The target is a YcgL domain-containing protein from Pseudomonas.

Target sequence: MKFKAKVYFNHQQFRALAIPEDSSLDLQPREVQQWIGPKVTEGERELDTNEQLIGFDPQRVWDDFQKKGWSGFEITSRSEGIP

Starting minibinder sequence: QHSSSGSSVVEFDESPSARDLLLNLYKIYKKNGMDETQFNFVRLIFQRMSTRYLLRLLKAARKLAKSKKLSKEKRKFFKRIAEILEDVLEERMQ

Co-folded model of the target and the binder:
Amino acid sequence: MKFKAKVYFNHQQFRALAIPEDSSLDLQPREVQQWIGPKVTEGERELDTNEQLIGFDPQRVWDDFQKKGWSGFEITSRSEGIP
Amino acid sequence: QHSSSGSSVVEFDESPSARDLLLNLYKIYKKNGMDETQFNFVRLIFQRMSTRYLLRLLKAARKLAKSKKLSKEKRKFFKRIAEILEDVLEERMQ
Repeated sequence: MKFKAKVYFNHQQFRALAIPEDSSLDLQPREVQQWIGPKVTEGERELDTNEQLIGFDPQRVWDDFQKKGWSGFEITSRSEGIP
Repeated sequence: QHSSSGSSVVEFDESPSARDLLLNLYKIYKKNGMDETQFNFVRLIFQRMSTRYLLRLLKAARKLAKSKKLSKEKRKFFKRIAEILEDVLEERMQ
């Protein structure tokens, strides 16, 4: 399954947000806008649910688009923050 | 998997050797291609890594970018990765 997405990157909070191409960030729920945070870098990509990508799981993004209309990602380190 | 807030967690581990991580990135690039969005994810992941690990990655990427044993395409890829690592490290030094 191929579909287009807008992807926003917040490099200060290590978050990314994918939304459908026919949507925009200001149309997303307020909590989503607040979660991705202020000024972000925008990109676009056609996703294929059969692709293995860095950061993205296109099947999960597709499922998220059907269920709630957006897909968010947070980068974390397994070893970081050991108390 | 989704967090309780509906976001997915992309988890990485600094245990792999720098060379192994870089070769795995190339496998993904070769299989699926890499556009600006994918390189932005790579940058995002690098920005979460320790400075020490980034320096090891940079050293390995530069070595791979100059390796006569690798194809021109492979060397160009590692040159691009080294450039991203340099940008991330430079940003941290400000």

However plausible they look, the structures and binding effects described here are computed predictions, not measurements.

## Leu44Trp

Suppose the binder carried Leu44Trp. Would we predict poorer binding than for the starting design, our baseline? Yes, far poorer. Leu44, on the binder's second helix, nestles against the target's His11, Phe14 and Ile75. With tryptophan there, no reliable bound arrangement emerges, perhaps because the double ring is too large for the space. Leucine stays.

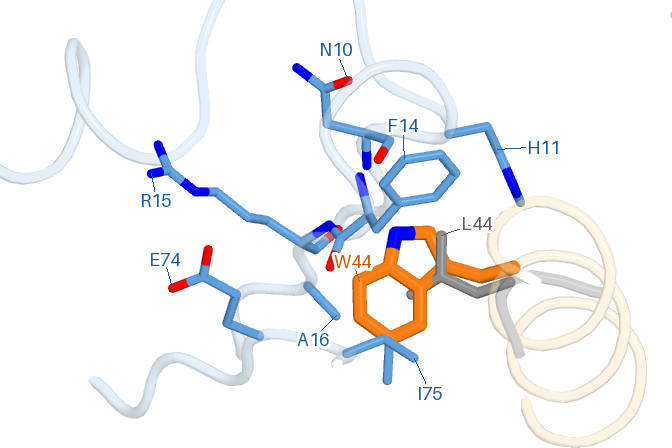
Leu44Trp overlaid on the baseline pose, with the old side chain gray, the new one orange and target residues, including His11, Phe14 and Ile75, blue. The close-ups each come from a single predicted structure, whose polar contacts are dashed; the discussion ignores those that don't recur across predictions.

## Val10Gln

What is Val10Gln likely to do to binding? Next to nothing, the prediction says. Val10, on the binder's strand, pairs its backbone with the target's Glu74 and Thr76 and touches Gly55, Phe73 and Ile75. Glutamine keeps no lasting contact, so the contacts do not explain why this candidate holds level. The baseline retains valine.

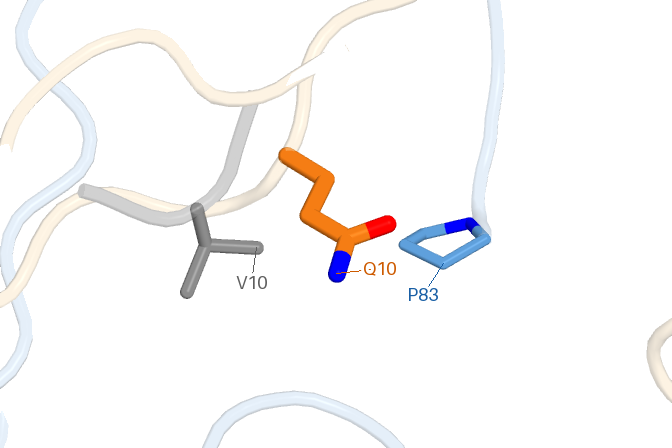
Val10Gln near target Pro83, with the old binder overlaid on the new pose.

## Arg48Met

Does Arg48Met sacrifice predicted binding strength? Yes, a great deal. Arg48, on the binder's second helix, lies against the target's Phe14 and Ile75 and hydrogen-bonds to the Ile75 backbone. Methionine's side chain cannot donate that bond, which may be why this candidate cannot be placed on the target with confidence. Arginine remains.

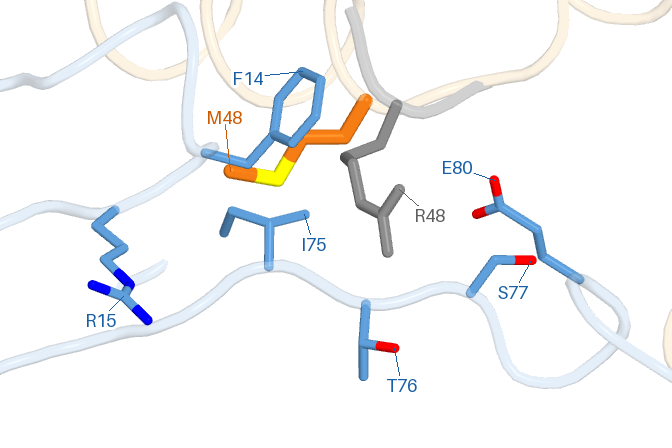
Arg48Met overlaid on the baseline pose, beside target Phe14, Ile75 and Glu80.

## Arg43Tyr

Which direction does the computed affinity move with Arg43Tyr? Nowhere much; it stays put. Arginine and tyrosine both rest against the target's His11 from the second helix, suggesting that this contact needs no positive charge. The mutation is not carried forward.

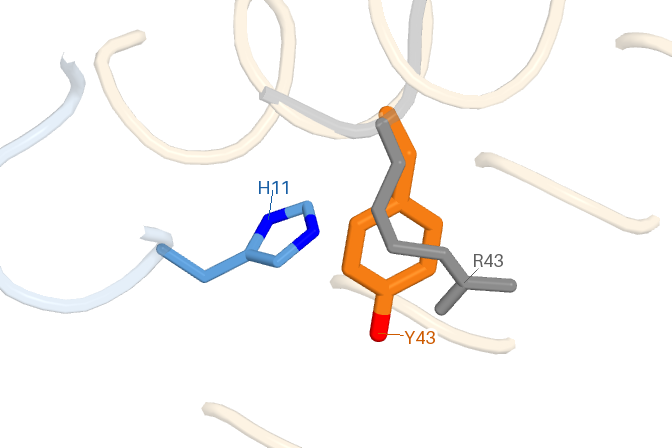
Arg43Tyr beside target His11.

## Asp35His

Could Asp35His give the binder a tighter hold? No, the predicted hold is looser. Asp35, in the loop between the binder's first two helices, forms a salt bridge with the target's Arg45. Histidine has no negative charge to offer, a plausible reason why its complex is uncertain. Aspartate stays.

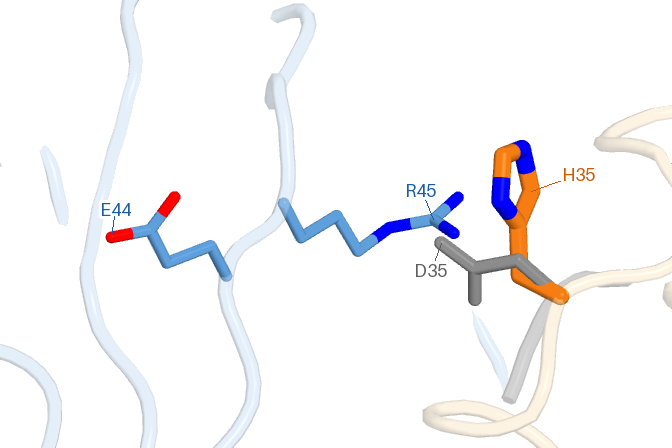
Asp35His near target Glu44 and Arg45.

## Phe41Leu

Suppose Phe41Leu were present. Would we expect a poorer binder? Yes, a poorer one. From the second helix, Phe41 reaches into a largely hydrophobic target patch made of Phe9, Ala16, Ile54, Gly55, Phe56, Phe73 and Ile75. The leucine candidate finds no convincing placement, possibly because a shorter, branched side chain fits this patch badly. It is set aside.

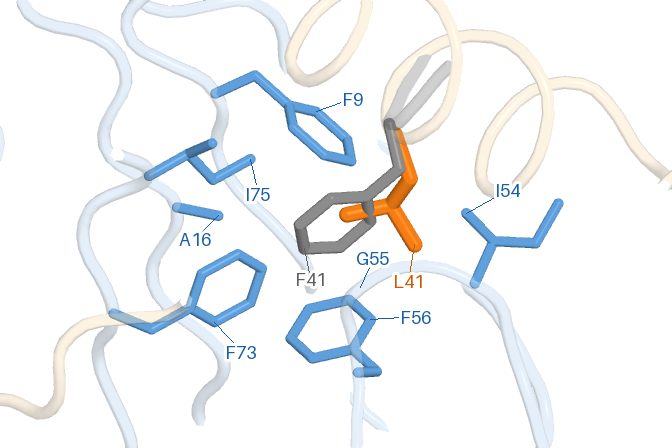
Phe41Leu among target Phe9, Phe56, Phe73 and Ile75.

## Ser8Met

What is Ser8Met likely to do to modelled binding? Very little. Ser8, on the binder's strand, makes backbone hydrogen bonds with the target's Gly72 and Glu74 and touches Phe73. Methionine preserves these and also reaches the target's Asp57 and Arg60, but a greasy side chain presumably gains little from charged neighbours. The baseline is unchanged.

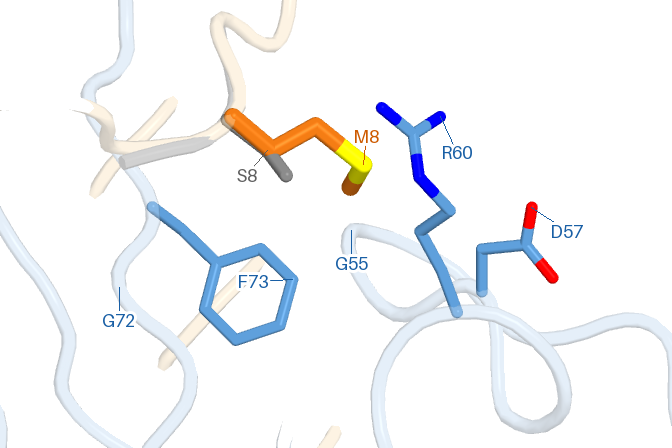
Ser8Met with target Asp57, Arg60 and Phe73.

## Phe41Met

Does Phe41Met sacrifice binding strength? No, predicted strength improves. Methionine still meets the target's Phe9, Ile54, Gly55 and Phe56, although here it lacks the ring's contacts with Ala16, Phe73 and Ile75. The contacts alone do not explain the gain; an unbranched, flexible chain may settle into the patch more comfortably than phenylalanine or leucine. Met41 joins the baseline.

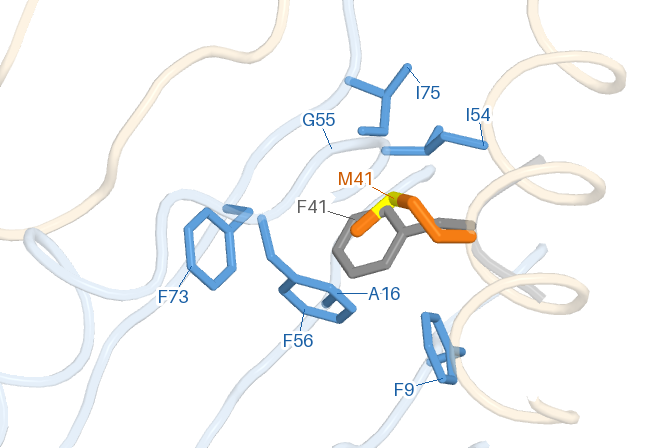
Phe41Met among target Phe9, Ile54, Gly55 and Phe56.

## Ser5Leu

Which way does predicted affinity move with Ser5Leu? It stays about where it is. Ser5, in the binder's opening loop, only grazes the target's Trp70, whereas leucine leans on Glu31, Trp35 and Trp70. Ordering a flexible loop may cost as much as this packing returns. The baseline keeps serine.

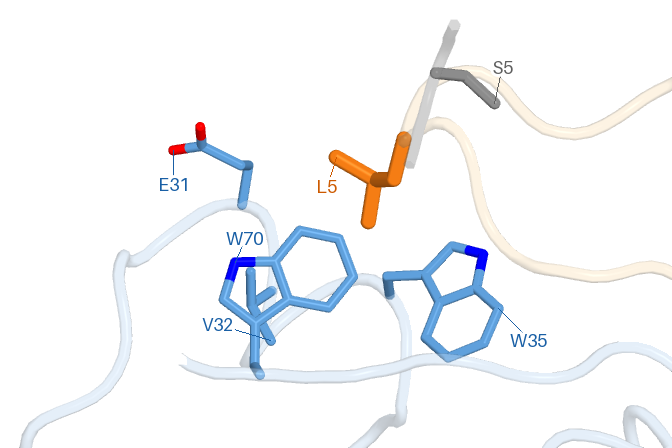
Ser5Leu beside target Glu31, Trp35 and Trp70.

## Ser8Asn

Could Ser8Asn tighten the binder's hold? Yes, the modelled hold is tighter. In the current baseline, Ser8 hydrogen-bonds to the target's Arg60 as well as pairing with its strand. Asparagine keeps those interactions and adds hydrogen bonds to the target's Asp64, Ser71 and Gly72 backbone. An amide, which both donates and accepts, seems to suit this polar corner better than serine or methionine. Asn8 is carried forward.

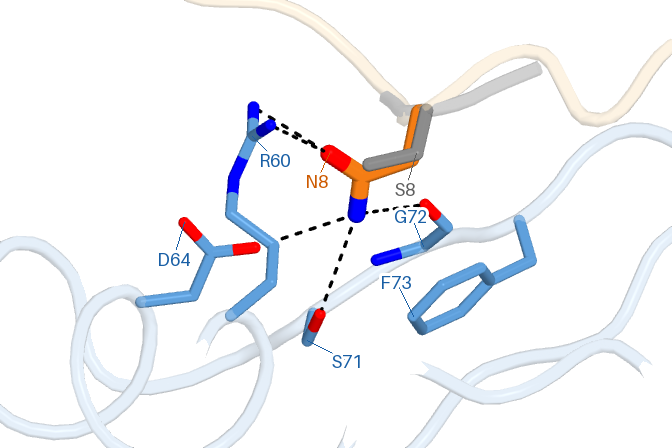
Ser8Asn with target Arg60, Asp64, Ser71 and Gly72.

## Asp35Tyr

Suppose we had Asp35Tyr. Would the binder be predicted to do worse? Yes, it would. The loop's salt bridge to the target's Arg45 disappears, and tyrosine finds no stable partner. Taken with the histidine candidate, this suggests that the negative charge matters here. Aspartate remains.

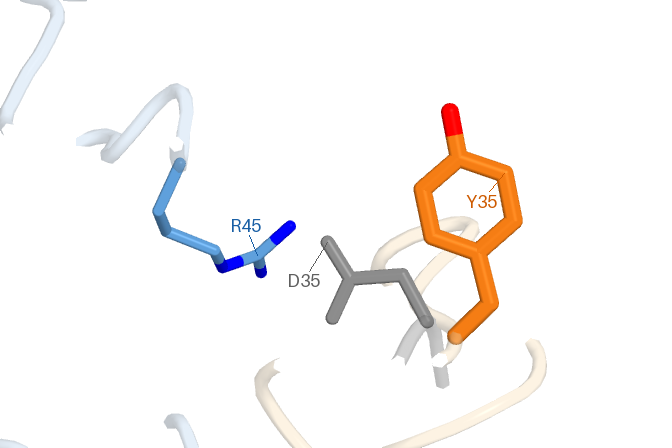
Asp35Tyr near target Arg45.

## Met41Asp

What is Met41Asp likely to do to binding? Diminish it greatly, by prediction. In this baseline, Met41 sits among the target's Phe9, Ile54, Gly55, Phe56 and Ile75; with aspartate, no trustworthy complex emerges. Burying a short, charged side chain among hydrophobic groups probably strips away its water with nothing in return. Methionine stays.

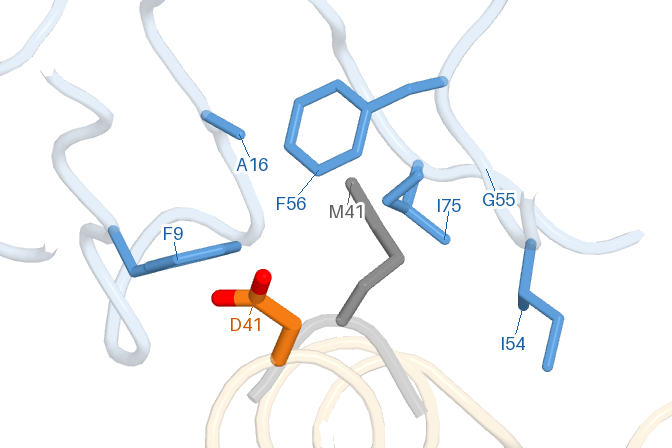
Met41Asp overlaid on the baseline pose, among target Phe9, Ile54, Phe56 and Ile75.

## Leu25Tyr

Does Leu25Tyr give up binding strength? No, computed strength rises. From the binder's first helix, both side chains press on the target's Ile54, while the binder's Met41 loses its own contact with that residue. A broad ring may cover Ile54 better, though the contacts leave the cause open. Tyr25 enters the baseline.

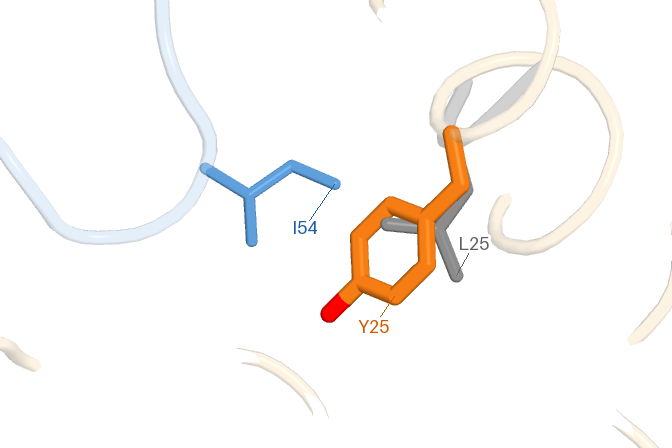
Leu25Tyr beside target Ile54.

## Leu44Ser

Which direction does the expected affinity move with Leu44Ser? Steeply downward. Leucine here touches the target's His11, Phe14, Arg15 and Ile75. Serine hydrogen-bonds to His11 and still meets Ile75, but loses Phe14 and Arg15, and the binder's Ile45 also parts from Ile75. With tryptophan faring badly too, the site appears to prefer a medium-sized hydrophobic group. Leucine is retained.

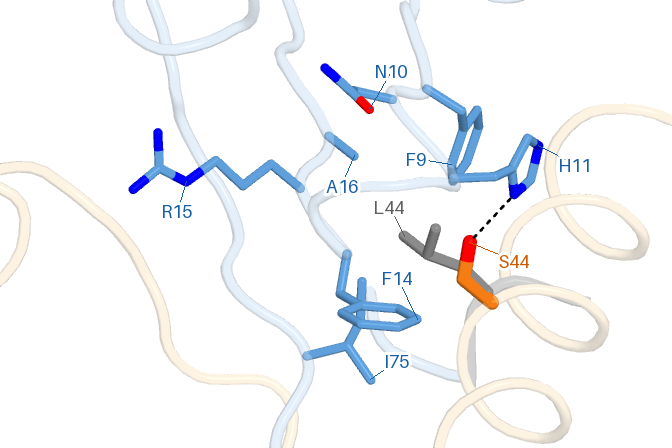
Leu44Ser with target His11, Phe14, Arg15 and Ile75.

## Phe12Val

Could Phe12Val give a firmer grip on the target? Yes, a firmer grip is predicted. Phe12, just past the binder's strand, contacts the target's Ile75, Thr76 and Ser77, with backbone hydrogen bonds to Thr76 and Arg78. Valine keeps only the Thr76 bond and the Ser77 contact, and the binder's Val10 and Ile45 lose some packing too. These losses do not account for the improvement, but Val12 joins the baseline.

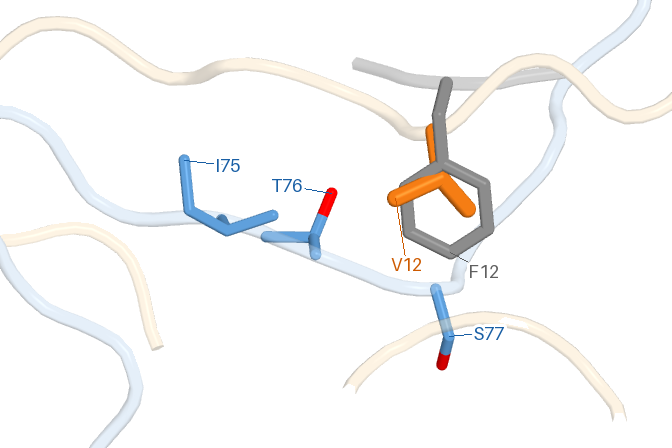
Phe12Val beside target Ile75, Thr76 and Ser77.

## Thr37Trp

Suppose Thr37Trp were present. Would the modelled binding be poorer? Yes, much poorer. Thr37, early in the second helix, fits against the target's Val7, Phe9, Arg45 and Phe56. Tryptophan trades Val7 for Leu47 and Leu53, while the binder's Asn32, Asp35 and Gln38 lose their packing against the target's Glu51, Arg45 and Leu53, respectively. The bulky ring seems to displace its neighbours, and it is not kept.

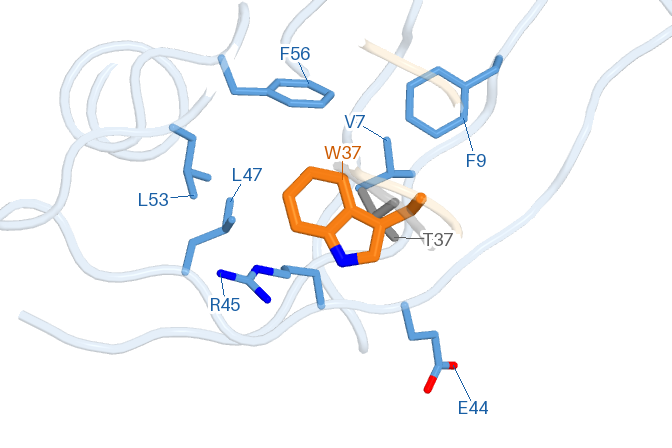
Thr37Trp among target Phe9, Arg45, Leu47, Leu53 and Phe56.

## Gln1Lys

What is Gln1Lys likely to do to binding? Essentially nothing, as computed. Neither residue, at the very tip of the binder's opening loop, holds a steady contact with the target, so the added charge presumably has little to act on. Glutamine stays.

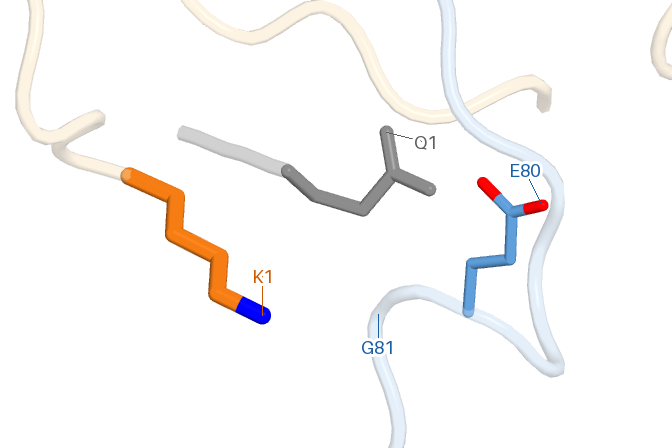
Gln1Lys near target Glu80 and Gly81, with the old binder overlaid on the new pose.

## Ser5Leu, Tyr29Met and Thr37Val

Do Ser5Leu, Tyr29Met and Thr37Val together sacrifice binding strength? No, it is predicted to improve. In the baseline, neither Ser5 nor the first helix's Tyr29 steadily engages the target. Now Leu5 lies on the target's Val32, Trp35 and Trp70, and Met29 reaches its Ile54. Val37, close to threonine in size, keeps the same target partners and adds Gly43 and Glu44. The binder's Asp13 also gains a salt bridge with the target's Arg78.

Extra hydrophobic packing is a plausible explanation, but no single mutation can take the credit, and Ser5Leu alone makes little difference on an earlier baseline. All three are carried forward.

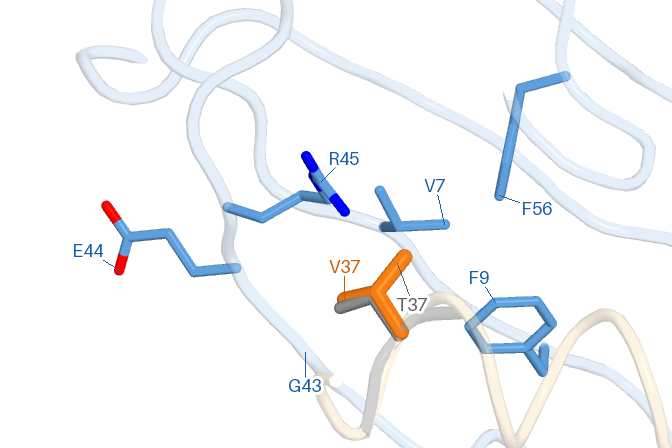
Thr37Val among target Val7, Phe9, Gly43, Glu44, Arg45 and Phe56.

## What this target wants

That candidate is the best of the series, with a confidently modelled interface and far better predicted binding than the start. It carries Ser5Leu, Ser8Asn, Phe12Val, Leu25Tyr, Tyr29Met, Thr37Val and Phe41Met.

Final sequence: QHSSLGSNVVEVDESPSARDLLLNYYKIMKKNGMDEVQFNMVRLIFQRMSTRYLLRLLKAARKLAKSKKLSKEKRKFFKRIAEILEDVLEERMQ

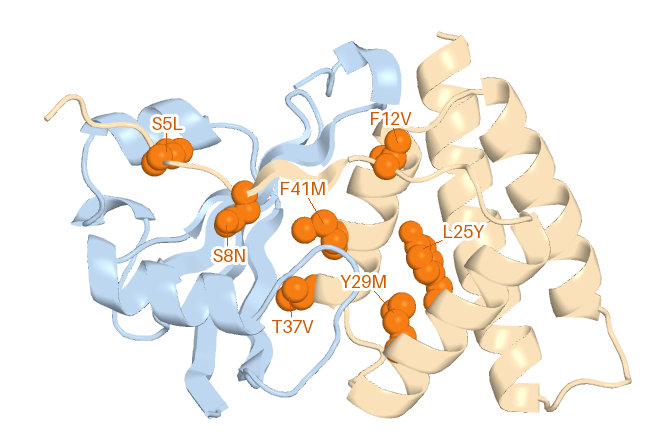
The whole final complex, with the target pale blue, the binder pale orange and side chains that differ from the start as orange spheres.

The predictions favor a second helix whose side chains are closely sized to the target's hydrophobic surface around Phe9, Phe14, Phe56 and Ile75. On the binder, that means a compact residue such as valine or threonine at 37, flexible methionine at 41 and leucine at 44. Charged residues flank this core: Asp35 pairs with the target's Arg45, and Arg48 bonds to the backbone of its Ile75.

They also favor a binder strand paired with the target's Gly72 to Thr76, with asparagine at 8 to meet the nearby polar groups and valine over phenylalanine at 12. On the first helix, tyrosine at 25 is preferred against the target's Ile54. The binder's Leu5, Met29 and Val37 are supported only as a set, while its positions 1, 10 and 43 tolerate the substitutions tried.

What the predictions disfavor is tryptophan's bulk at 37 or 44, a small polar residue at 44, leucine or a negative charge at 41, and giving up the salt bridge at 35 or the arginine at 48.